The target was a DUF1858 domain-containing protein from Bacillota.

Target sequence: MDQIIIASNTSVYELVNKYPQILEIMVDLGFKDIVKPGILQTMGKVMTLEKGAKMKKIAWEEIVNKFEAKGFSIV

Starting antibody Fv: VH: EVQLVESGAEVKKPGSSVKVSCMASGGNFSKYTFSWVRQAPGQGLEWMGGILPRYGAKNYAQKFQGRVTITADASTSTVYMELSSLRSEDTAVYYCAREAWTLGGGLIGGAMDVWGQGTTVTVSS VL: QSALTQPASLSGSPGQSITISCSGSSSDLGDDNYVSWYQQHPGKAPKLIIYDVSKRPSGVSDRLSGSKSGTTASLTISGLQAEDEADYYCSSLTKLGYYVFGGGTKLTVL

Predicted structure:
């Protein structure tokens, strides 16, 4: 089935604004701070999946696999 | 029509706690961020904190960290604010407000578009 | 003490235009910060009149406009009317996700 292509260096704000379901994927992966009031509209504009993975010490492969399972191909 | 209806006025003694409720109607309660804003007599507006009920995620102003607890109950569409260790300077009108931001509905951050009527809390001996 | 500075009071005559300033630090009121304005009549809850610096909610008169230059936001009310007599607050969403408010401006229409 066709997957939606997203760039690994796109801001979390842009990703969630375009594909709101990404927020649930991120929360399931352990990115819980992004849903605190005010954070997505501020820090989310400079945060990327790559930066978040480093900060939370989540393996990049785990992120890619979870996103692919939900129909997103990270490039 | 979205409405926010707050609980009634409270008179409290110093050192006690108060819990104010805010019932939201007419909306997708869990998708909105709700804030608490207070206003002491003759003074300006002061943001206390907020909650996104779907995740129970909270953010508190540094001034109130450790004294304020904000919670939500999705089954009753109600947000709560509890302020502990009350002092006379906590005498104020306490407003709940809904932010104009929604999950999946576009991101219009930085604004509170619906306000409750305010709850007067008086702290005196 | 307010993170955002507003004049404490302003006055104007009916039909006049007035501008309320709101200034802050670059971290509180910089290029990336959301700015909103609220109108409050005596005994009433605040009402949102401007969001995202310059946008009006549905039902807000086009006599009210907002702008920002550098670290100063402005609310302009043209064609001043008696019902514009109220307190006005600016607010910003800071980079840490906190809201801050100005100290408020009491607008009197004479």
């Amino acid at each position: 089935m066709d997957q939606i292509i997203i760039a690994s260096n796109t801001s979390v704000y842009e990703l969630v604004n375009k594909y709101p379901q990404i927020l649930e994927i991120m929360v399931d992966l352990g990115f819980k701070d992004i849903v605190k009031p005010g954070i997505l509209q501020t820090m989310g504009k400079v945060m990327t999946l790559e930066k978040g993975a480093k900060m939370k010490k989540i393996a990049w492969e785990e992120i890619v696999n979870k996103f692919e399972a939900k129909g997103f191909s990270i490039v | 029509e979205v409405q926010l209806v707050e609980s009634g006025a409270e008179v409290k003694k110093p050192g006690s706690s108060v819990k104010v409720s805010c019932m939201a109607s007419g909306g997708n309660f869990s998708k909105y961020t709700f804030s608490w804003v207070r206003q002491a007599p003759g003074q300006g507006l002061e943001w206390m904190g907020g909650i996104l009920p779907r995740y129970g995620a909270k953010n508190y102003a540094q001034k109130f960290q450790g004294r304020v607890t904000i919670t939500a109950d999705a089954s009753t569409s109600t947000v709560y604010m509890e302020l502990s260790s009350l002092r006379s300077e906590d005498t104020a009108v306490y407003y709940c407000a809904r932010e104009a931001w929604t999950l999946g509905g576009g991101l219009i951050g930085g604004a509170m578009d619906v306000w409750g009527q305010g709850t007067t809390v008086t702290v005196s001996s | 003490q307010s993170a955002l500075t507003q004049p404490a009071s302003l006055s104007g005559s009916p039909g006049q235009s007035i501008t309320i300033s709101c200034s802050g630090s670059s971290s509180d009121l910089g290029d990336d910060n959301y700015v909103s304005w609220y109108q409050q009549h005596p005994g009433k809850a605040p009402k949102l009149i401007i969001y995202d610096v310059s946008k009006r909610p549905s039902g807000v008169s086009d006599r009210l406009s907002g702008s920002k230059s550098g670290t100063t936001a402005s609310l302009t009310i043209s064609g001043l009317q008696a019902e514009d007599e109220a307190d006005y607050y600016c607010s910003s969403l800071t980079k840490l996700g906190y809201y801050v408010f100005g100290g408020g401006t009491k607008l009197t229409v004479l």

Every structure and every effect on binding described here was predicted by computer, not measured.

## Mutant 1: H:T102I, H:G109Q

Both mutations lay in CDR-H3 (H: and L: mark the binder's heavy and light chains, each numbered sequentially; target residues have no prefix). H:T102 had no consistent target contact, and H:G109 only grazed Q41. The change was predicted to help binding, and this mutant became the working design. H:I102 rested against N17 and P20, while H:Q109 hydrogen-bonded to Y13. The loop probably gained by engaging this helical patch, though neither mutation could be credited alone.

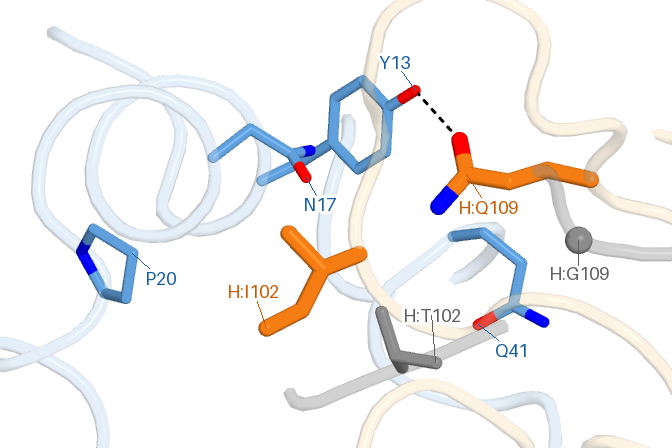
H:G109Q and H:T102I beside Y13, N17, P20 and Q41, with old side chains gray, new ones orange and target residues blue. Here and below, any dashes link polar atoms that lie close in one sampled model; the description keeps to bonds found in a majority of the models.

## Mutant 2: H:I102V

H:I102V shortened the side chain touching N17 and P20. Predicted binding remained comparable, and the working design kept isoleucine. Valine made no lasting contact, suggesting that isoleucine's extra reach mattered little.

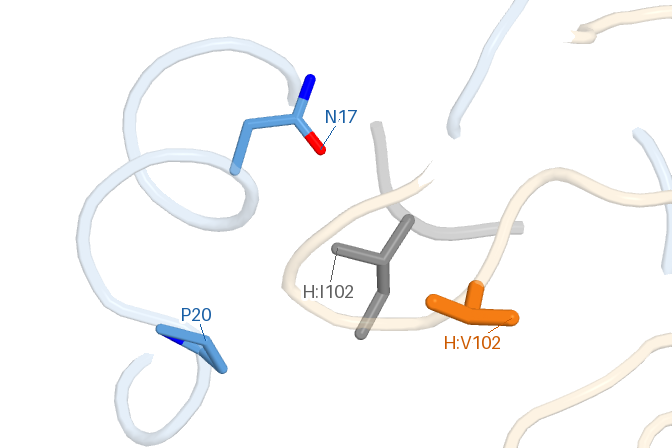
H:I102V beside N17 and P20.

## Mutant 3: H:A57V, H:L103Y, L:L93Q

H:A57 in CDR-H2 had touched V35, H:L103 in CDR-H3 had met N17, and L:L93 in CDR-L3 had covered G38, Q41 and T42. Modelled binding after these mutations was greatly reduced, and none was kept. H:V57 added K36, H:Y103 reached Y13, and L:Q93 hydrogen-bonded to Q41 but left G38. Trading leucine's nonpolar packing for an amide may have been costly, as may either larger heavy-chain residue.

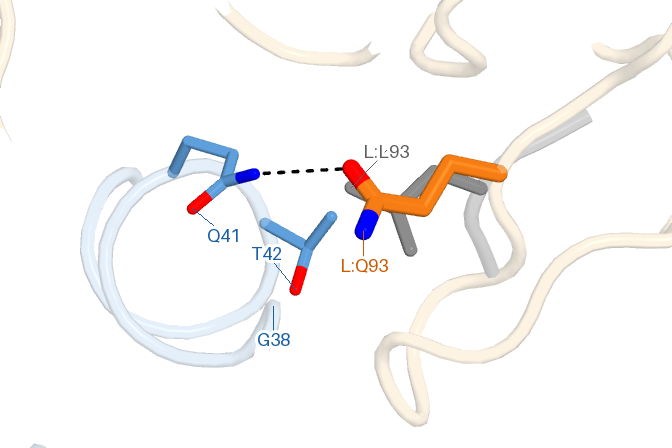
L:L93Q beside G38, Q41 and T42.

## Mutant 4: L:Y34F

L:Y34 in CDR-L1 had lain against Q41 and K45, hydrogen-bonding to the latter. Removing its hydroxyl helped predicted binding, and L:Y34F joined the working design. Phenylalanine kept both neighbors and added Y13, while H:W101 gained Y13 and Q41. Polar groups must shed water to pair up, and the lost hydrogen bond perhaps had never repaid that cost.

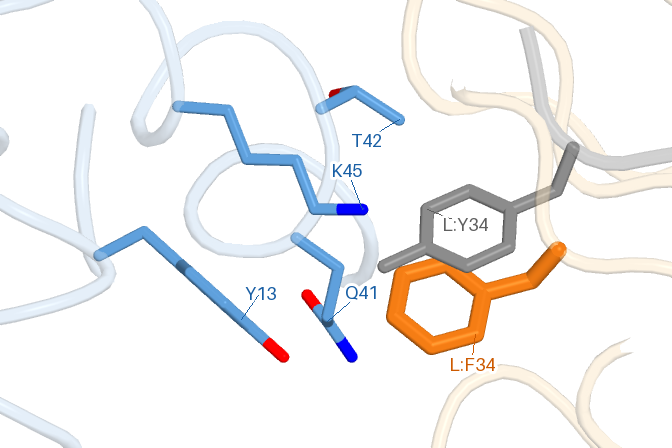
L:Y34F among Y13, Q41, T42 and K45.

## Mutant 5: H:N59T, L:G97T

H:N59 in CDR-H2 had touched P37 and hydrogen-bonded to its backbone. L:G97 in CDR-L3 had skimmed P37, G38, I39 and T42. Computed binding deteriorated sharply, and the pair was dropped. H:T59 preserved both interactions with P37, whereas L:T97 found no stable partner. These contacts did not explain so large a loss, although the light-chain loop may have needed glycine's small size or flexibility.

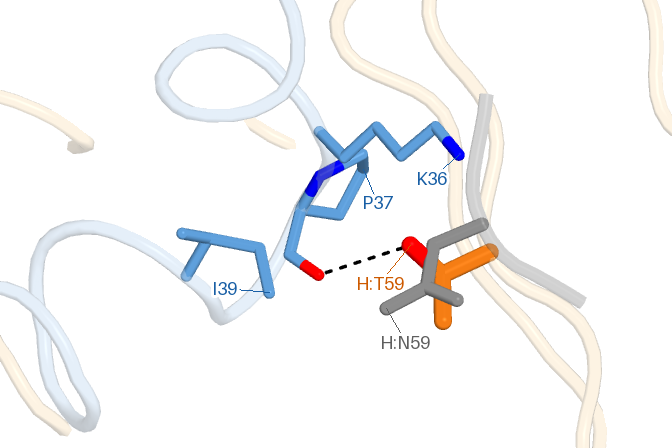
H:N59T beside K36, P37 and I39.

## Mutant 6: H:R54D

H:R54 in CDR-H2 had formed a salt bridge with E24. With the charge reversed, predicted binding was reduced, so arginine stayed. Aspartate held no contact with the target. The likely cause was the lost bridge, perhaps with repulsion between the two carboxylates.

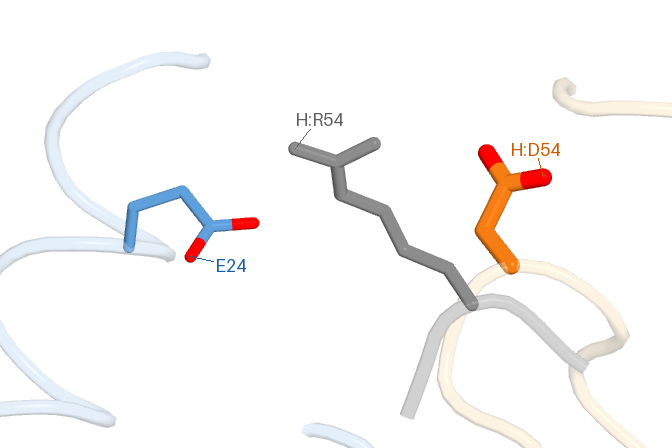
H:R54D and the target's E24.

## Mutant 7: H:Y55W, L:L96F, L:Y98K

H:Y55 in CDR-H2 had rested on V27 and V35. In CDR-L3, L:L96 had brushed I39 and M43, and L:Y98 had lacked a regular partner. The change was predicted to help binding, and all three mutations entered the working design. H:W55 spanned L23, E24, V27 and V35, L:F96 met M43, and L:K98 remained unengaged. The L:G97 backbone also gained a hydrogen bond to T42. Tryptophan's broad ring plausibly suited its largely hydrophobic patch, but it was not tested alone.

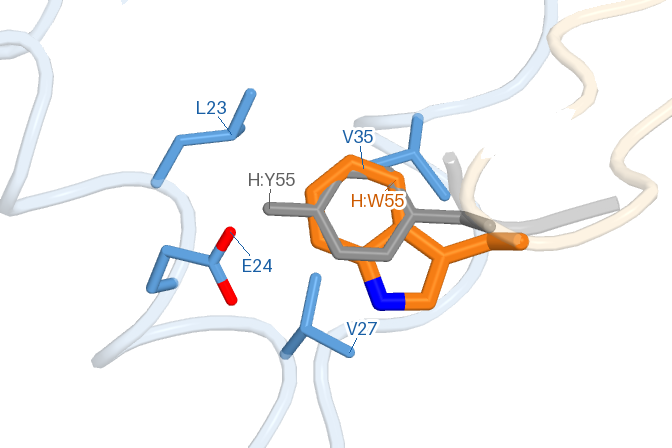
H:Y55W with L23, E24, V27 and V35.

## Mutant 8: H:G50R, H:I51T, L:F34R

H:G50 and H:I51 in CDR-H2 had only grazed P37, while L:F34 had contacted Y13, Q41 and K45. Predicted binding deteriorated severely, and the working design stood. The complex could not be modelled reliably, leaving the new contacts unknown. Either arginine might have put bulk and charge where neither fitted.

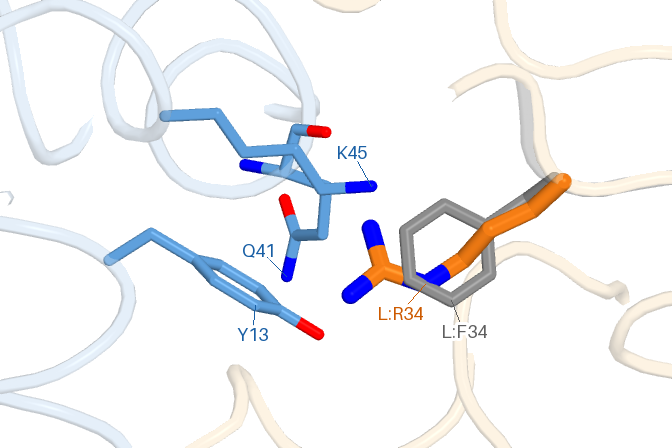
L:F34R laid onto the earlier design's pose, with Y13, Q41 and K45.

## Mutant 9: H:W55N, H:N59L

H:W55 had covered L23, E24, V27 and V35, and H:N59 had bonded to the P37 backbone. Expected binding after these mutations was much reduced, and both were discarded. No dependable pose emerged. On chemical grounds, asparagine offered little of tryptophan's nonpolar surface, and a leucine side chain could not hydrogen-bond, so either could have contributed.

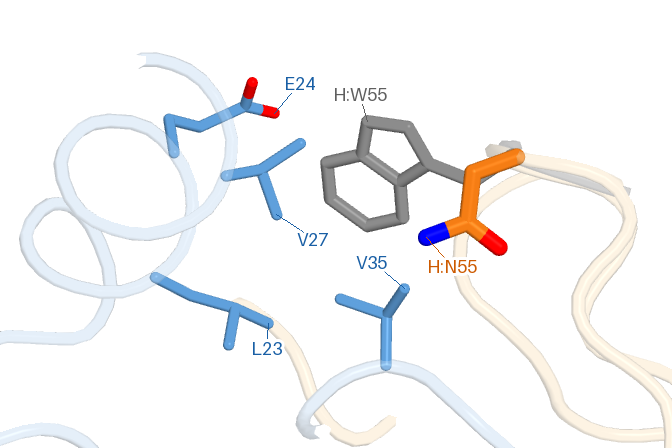
H:W55N overlaid on the earlier pose, with L23, E24, V27 and V35.

## Mutant 10: H:G50N, H:I102T, L:F34L

H:G50 had sat at the edge of P37, H:I102 against P20, and L:F34 among Y13, Q41 and K45. The change badly hurt computed binding and was not retained. The binder's placement was too uncertain to assign contacts. Crowding at H:50, added polarity at H:102 and loss of the ring at L:34 were all possible causes.

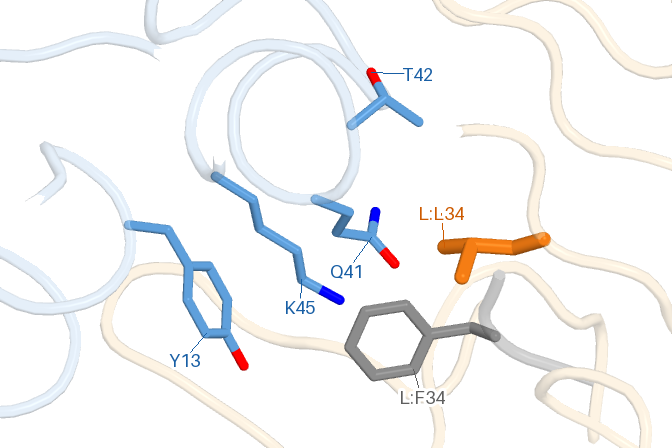
L:F34L with Y13, Q41, T42 and K45.

## Mutant 11: H:R54K, L:G97N

H:R54 had paired with E24, and the L:G97 backbone had hydrogen-bonded to T42. Modelled binding deteriorated steeply, so neither mutation was kept. Lysine preserved the salt bridge. L:N97 lay against G38 and I39 without the T42 bond, and L:F96 lost M43. As in mutant 5, replacing glycine may have disturbed the loop, though a cost from lysine could not be excluded.

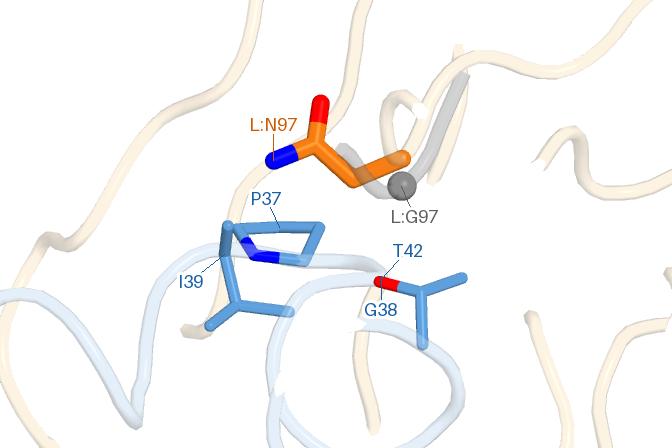
L:G97N beside P37, G38, I39 and T42.

## Mutant 12: H:G50W, L:L93N, L:T94Q

H:G50 had lightly touched P37, L:L93 had covered G38, Q41 and T42, and neighboring L:T94 had grazed T42. Predicted binding afterwards was far weaker, and the mutant was set aside. Without a trustworthy pose, contacts offered no explanation. Tryptophan may have been too large for a glycine site, or asparagine too polar to replace leucine.

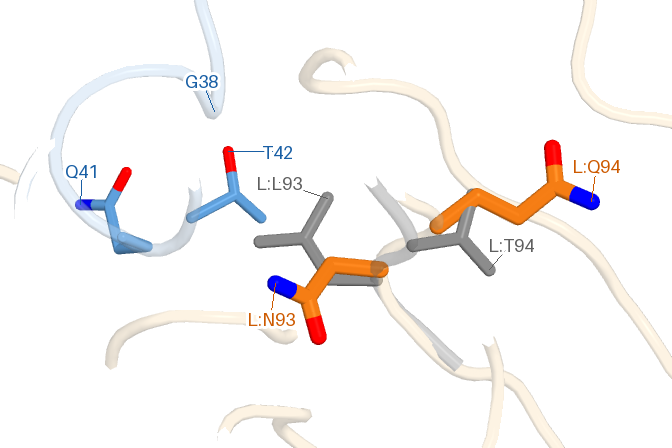
L:L93N and L:T94Q placed on the earlier pose, with G38, Q41 and T42.

## Mutant 13: H:I102V

H:I102V recurred, now in a working design whose isoleucine touched only P20. The change was neutral for predicted binding and was not adopted. Valine contacted V16 and P20, so either branched nonpolar residue seemed adequate.

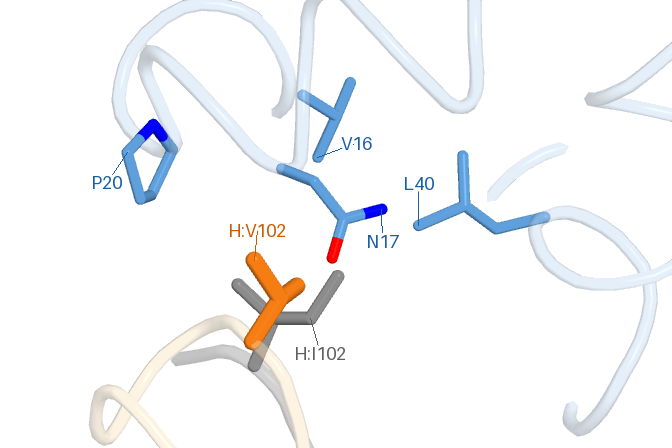
H:I102V with V16, N17, P20 and L40.

## Mutant 14: H:L52Y, L:T94D

H:L52 in CDR-H2 had leaned on V35, and L:T94 had just reached T42. Computed binding deteriorated greatly, and both mutations were dropped. H:Y52 touched V35 and P37, and L:D94 stayed peripheral, but L:L93 lost G38 and L:F96 lost M43. The larger ring or the new charge may have shifted how CDR-L3 sat.

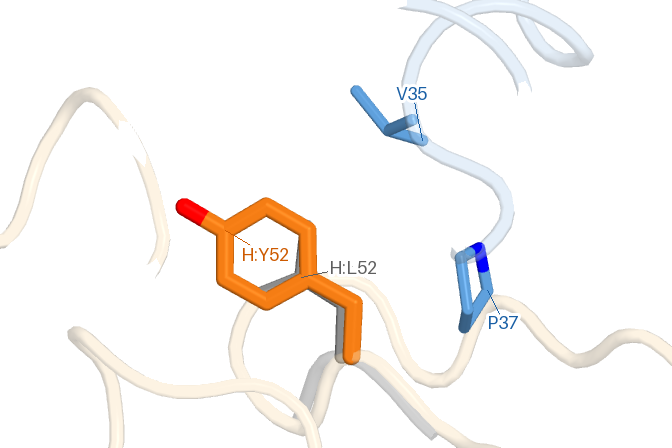
H:L52Y beside V35 and P37.

## Mutant 15: L:F34Y, L:T94L

L:F34Y returned a hydroxyl to the ring touching Y13, Q41 and K45, while L:T94L altered a marginal neighbor of T42. Modelled binding was reduced, and the working design stood. Tyrosine hydrogen-bonded to Y13 and K45, but the bonds from H:Q109 to N17 and from the L:D32 backbone to K45 disappeared. L:L94 stayed marginal. The hydroxyl again seemed unhelpful, as mutant 4 had suggested, although here it was not isolated.

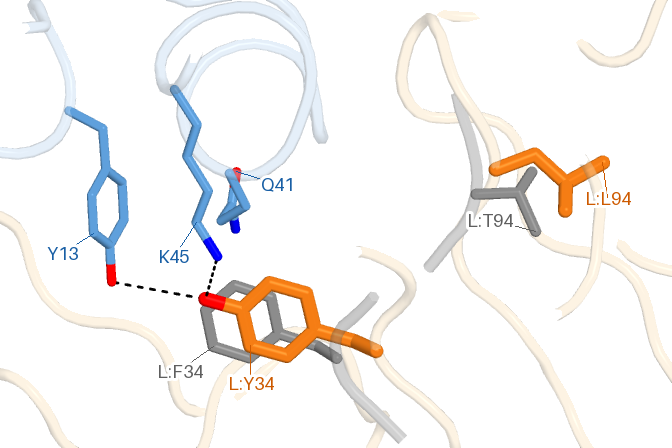
L:F34Y and L:T94L with Y13, Q41 and K45.

## Mutant 16: L:F96H

L:F96 had rested against M43. The change to histidine was predicted to be neutral, and phenylalanine was retained. Histidine only brushed I39 and T42, and the L:G97 bond to T42 vanished. Neither that bond nor the M43 contact therefore appeared essential.

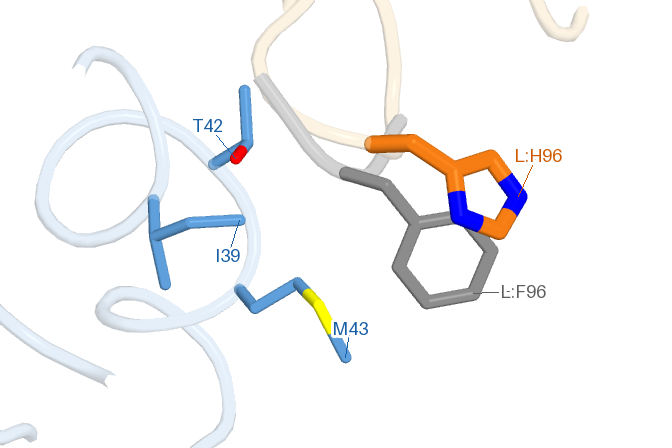
L:F96H beside I39, T42 and M43.

## Mutant 17: H:R54H, H:N59R

H:R54 had supplied the salt bridge to E24, and H:N59 the hydrogen bond to the P37 backbone. Predicted binding deteriorated sharply, and the pair was discarded. No reliable arrangement of the complex was found. Histidine, mostly uncharged at neutral pH, probably paired poorly with E24, and arginine may have been too long beside P37.

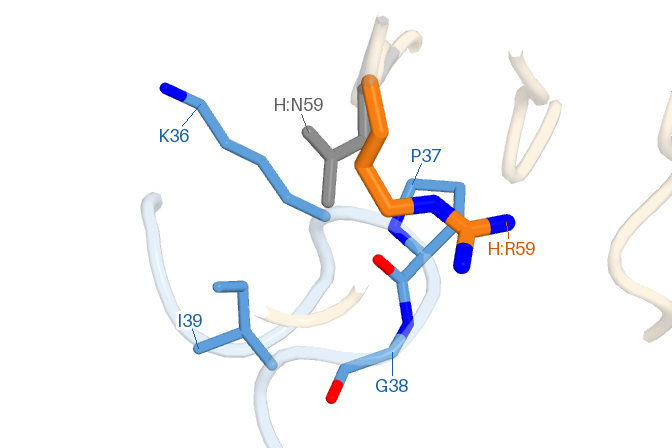
H:N59R superimposed on the earlier pose, with K36, P37, G38 and I39.

## What the predictions favored

The best design was mutant 7, carrying H:Y55W, H:T102I, H:G109Q, L:Y34F, L:L96F and L:Y98K. It was predicted to bind far better than the start, with a confidently modelled interface.

Final sequence: VH: EVQLVESGAEVKKPGSSVKVSCMASGGNFSKYTFSWVRQAPGQGLEWMGGILPRWGAKNYAQKFQGRVTITADASTSTVYMELSSLRSEDTAVYYCAREAWILGGGLIQGAMDVWGQGTTVTVSS VL: QSALTQPASLSGSPGQSITISCSGSSSDLGDDNFVSWYQQHPGKAPKLIIYDVSKRPSGVSDRLSGSKSGTTASLTISGLQAEDEADYYCSSLTKFGKYVFGGGTKLTVL

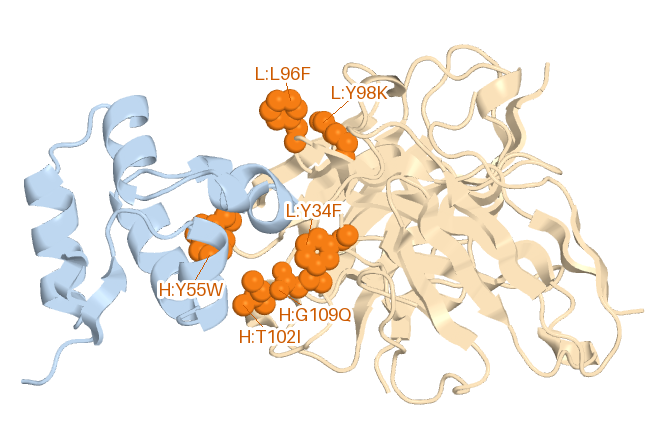
The final complex, with the target pale blue, the binder pale orange and side chains that differ from the start as orange spheres.

The clearest preferences, isolated by single mutations, were phenylalanine over tyrosine at L:34, against Y13, Q41 and K45, and arginine over an acid at H:54, opposite E24. Combined mutations suggested a broad aromatic at H:55 over L23, V27 and V35, a compact hydrogen-bonding amide at H:59 beside P37, and leucines at H:52 and L:93. H:W101, never varied, covered L23, L40 and Q41, while glutamine at H:109 bonded to N17 and Q41. H:102 accepted isoleucine or valine, and L:96 phenylalanine or histidine.

The predictions disfavored every mutant that replaced H:G50 or L:G97, made L:93 polar, or removed the ring at H:55 or L:34, although each carried other mutations too. Overall, they favored nonpolar packing around a few well-placed polar contacts, with the glycines beside the target's P37 loop left intact.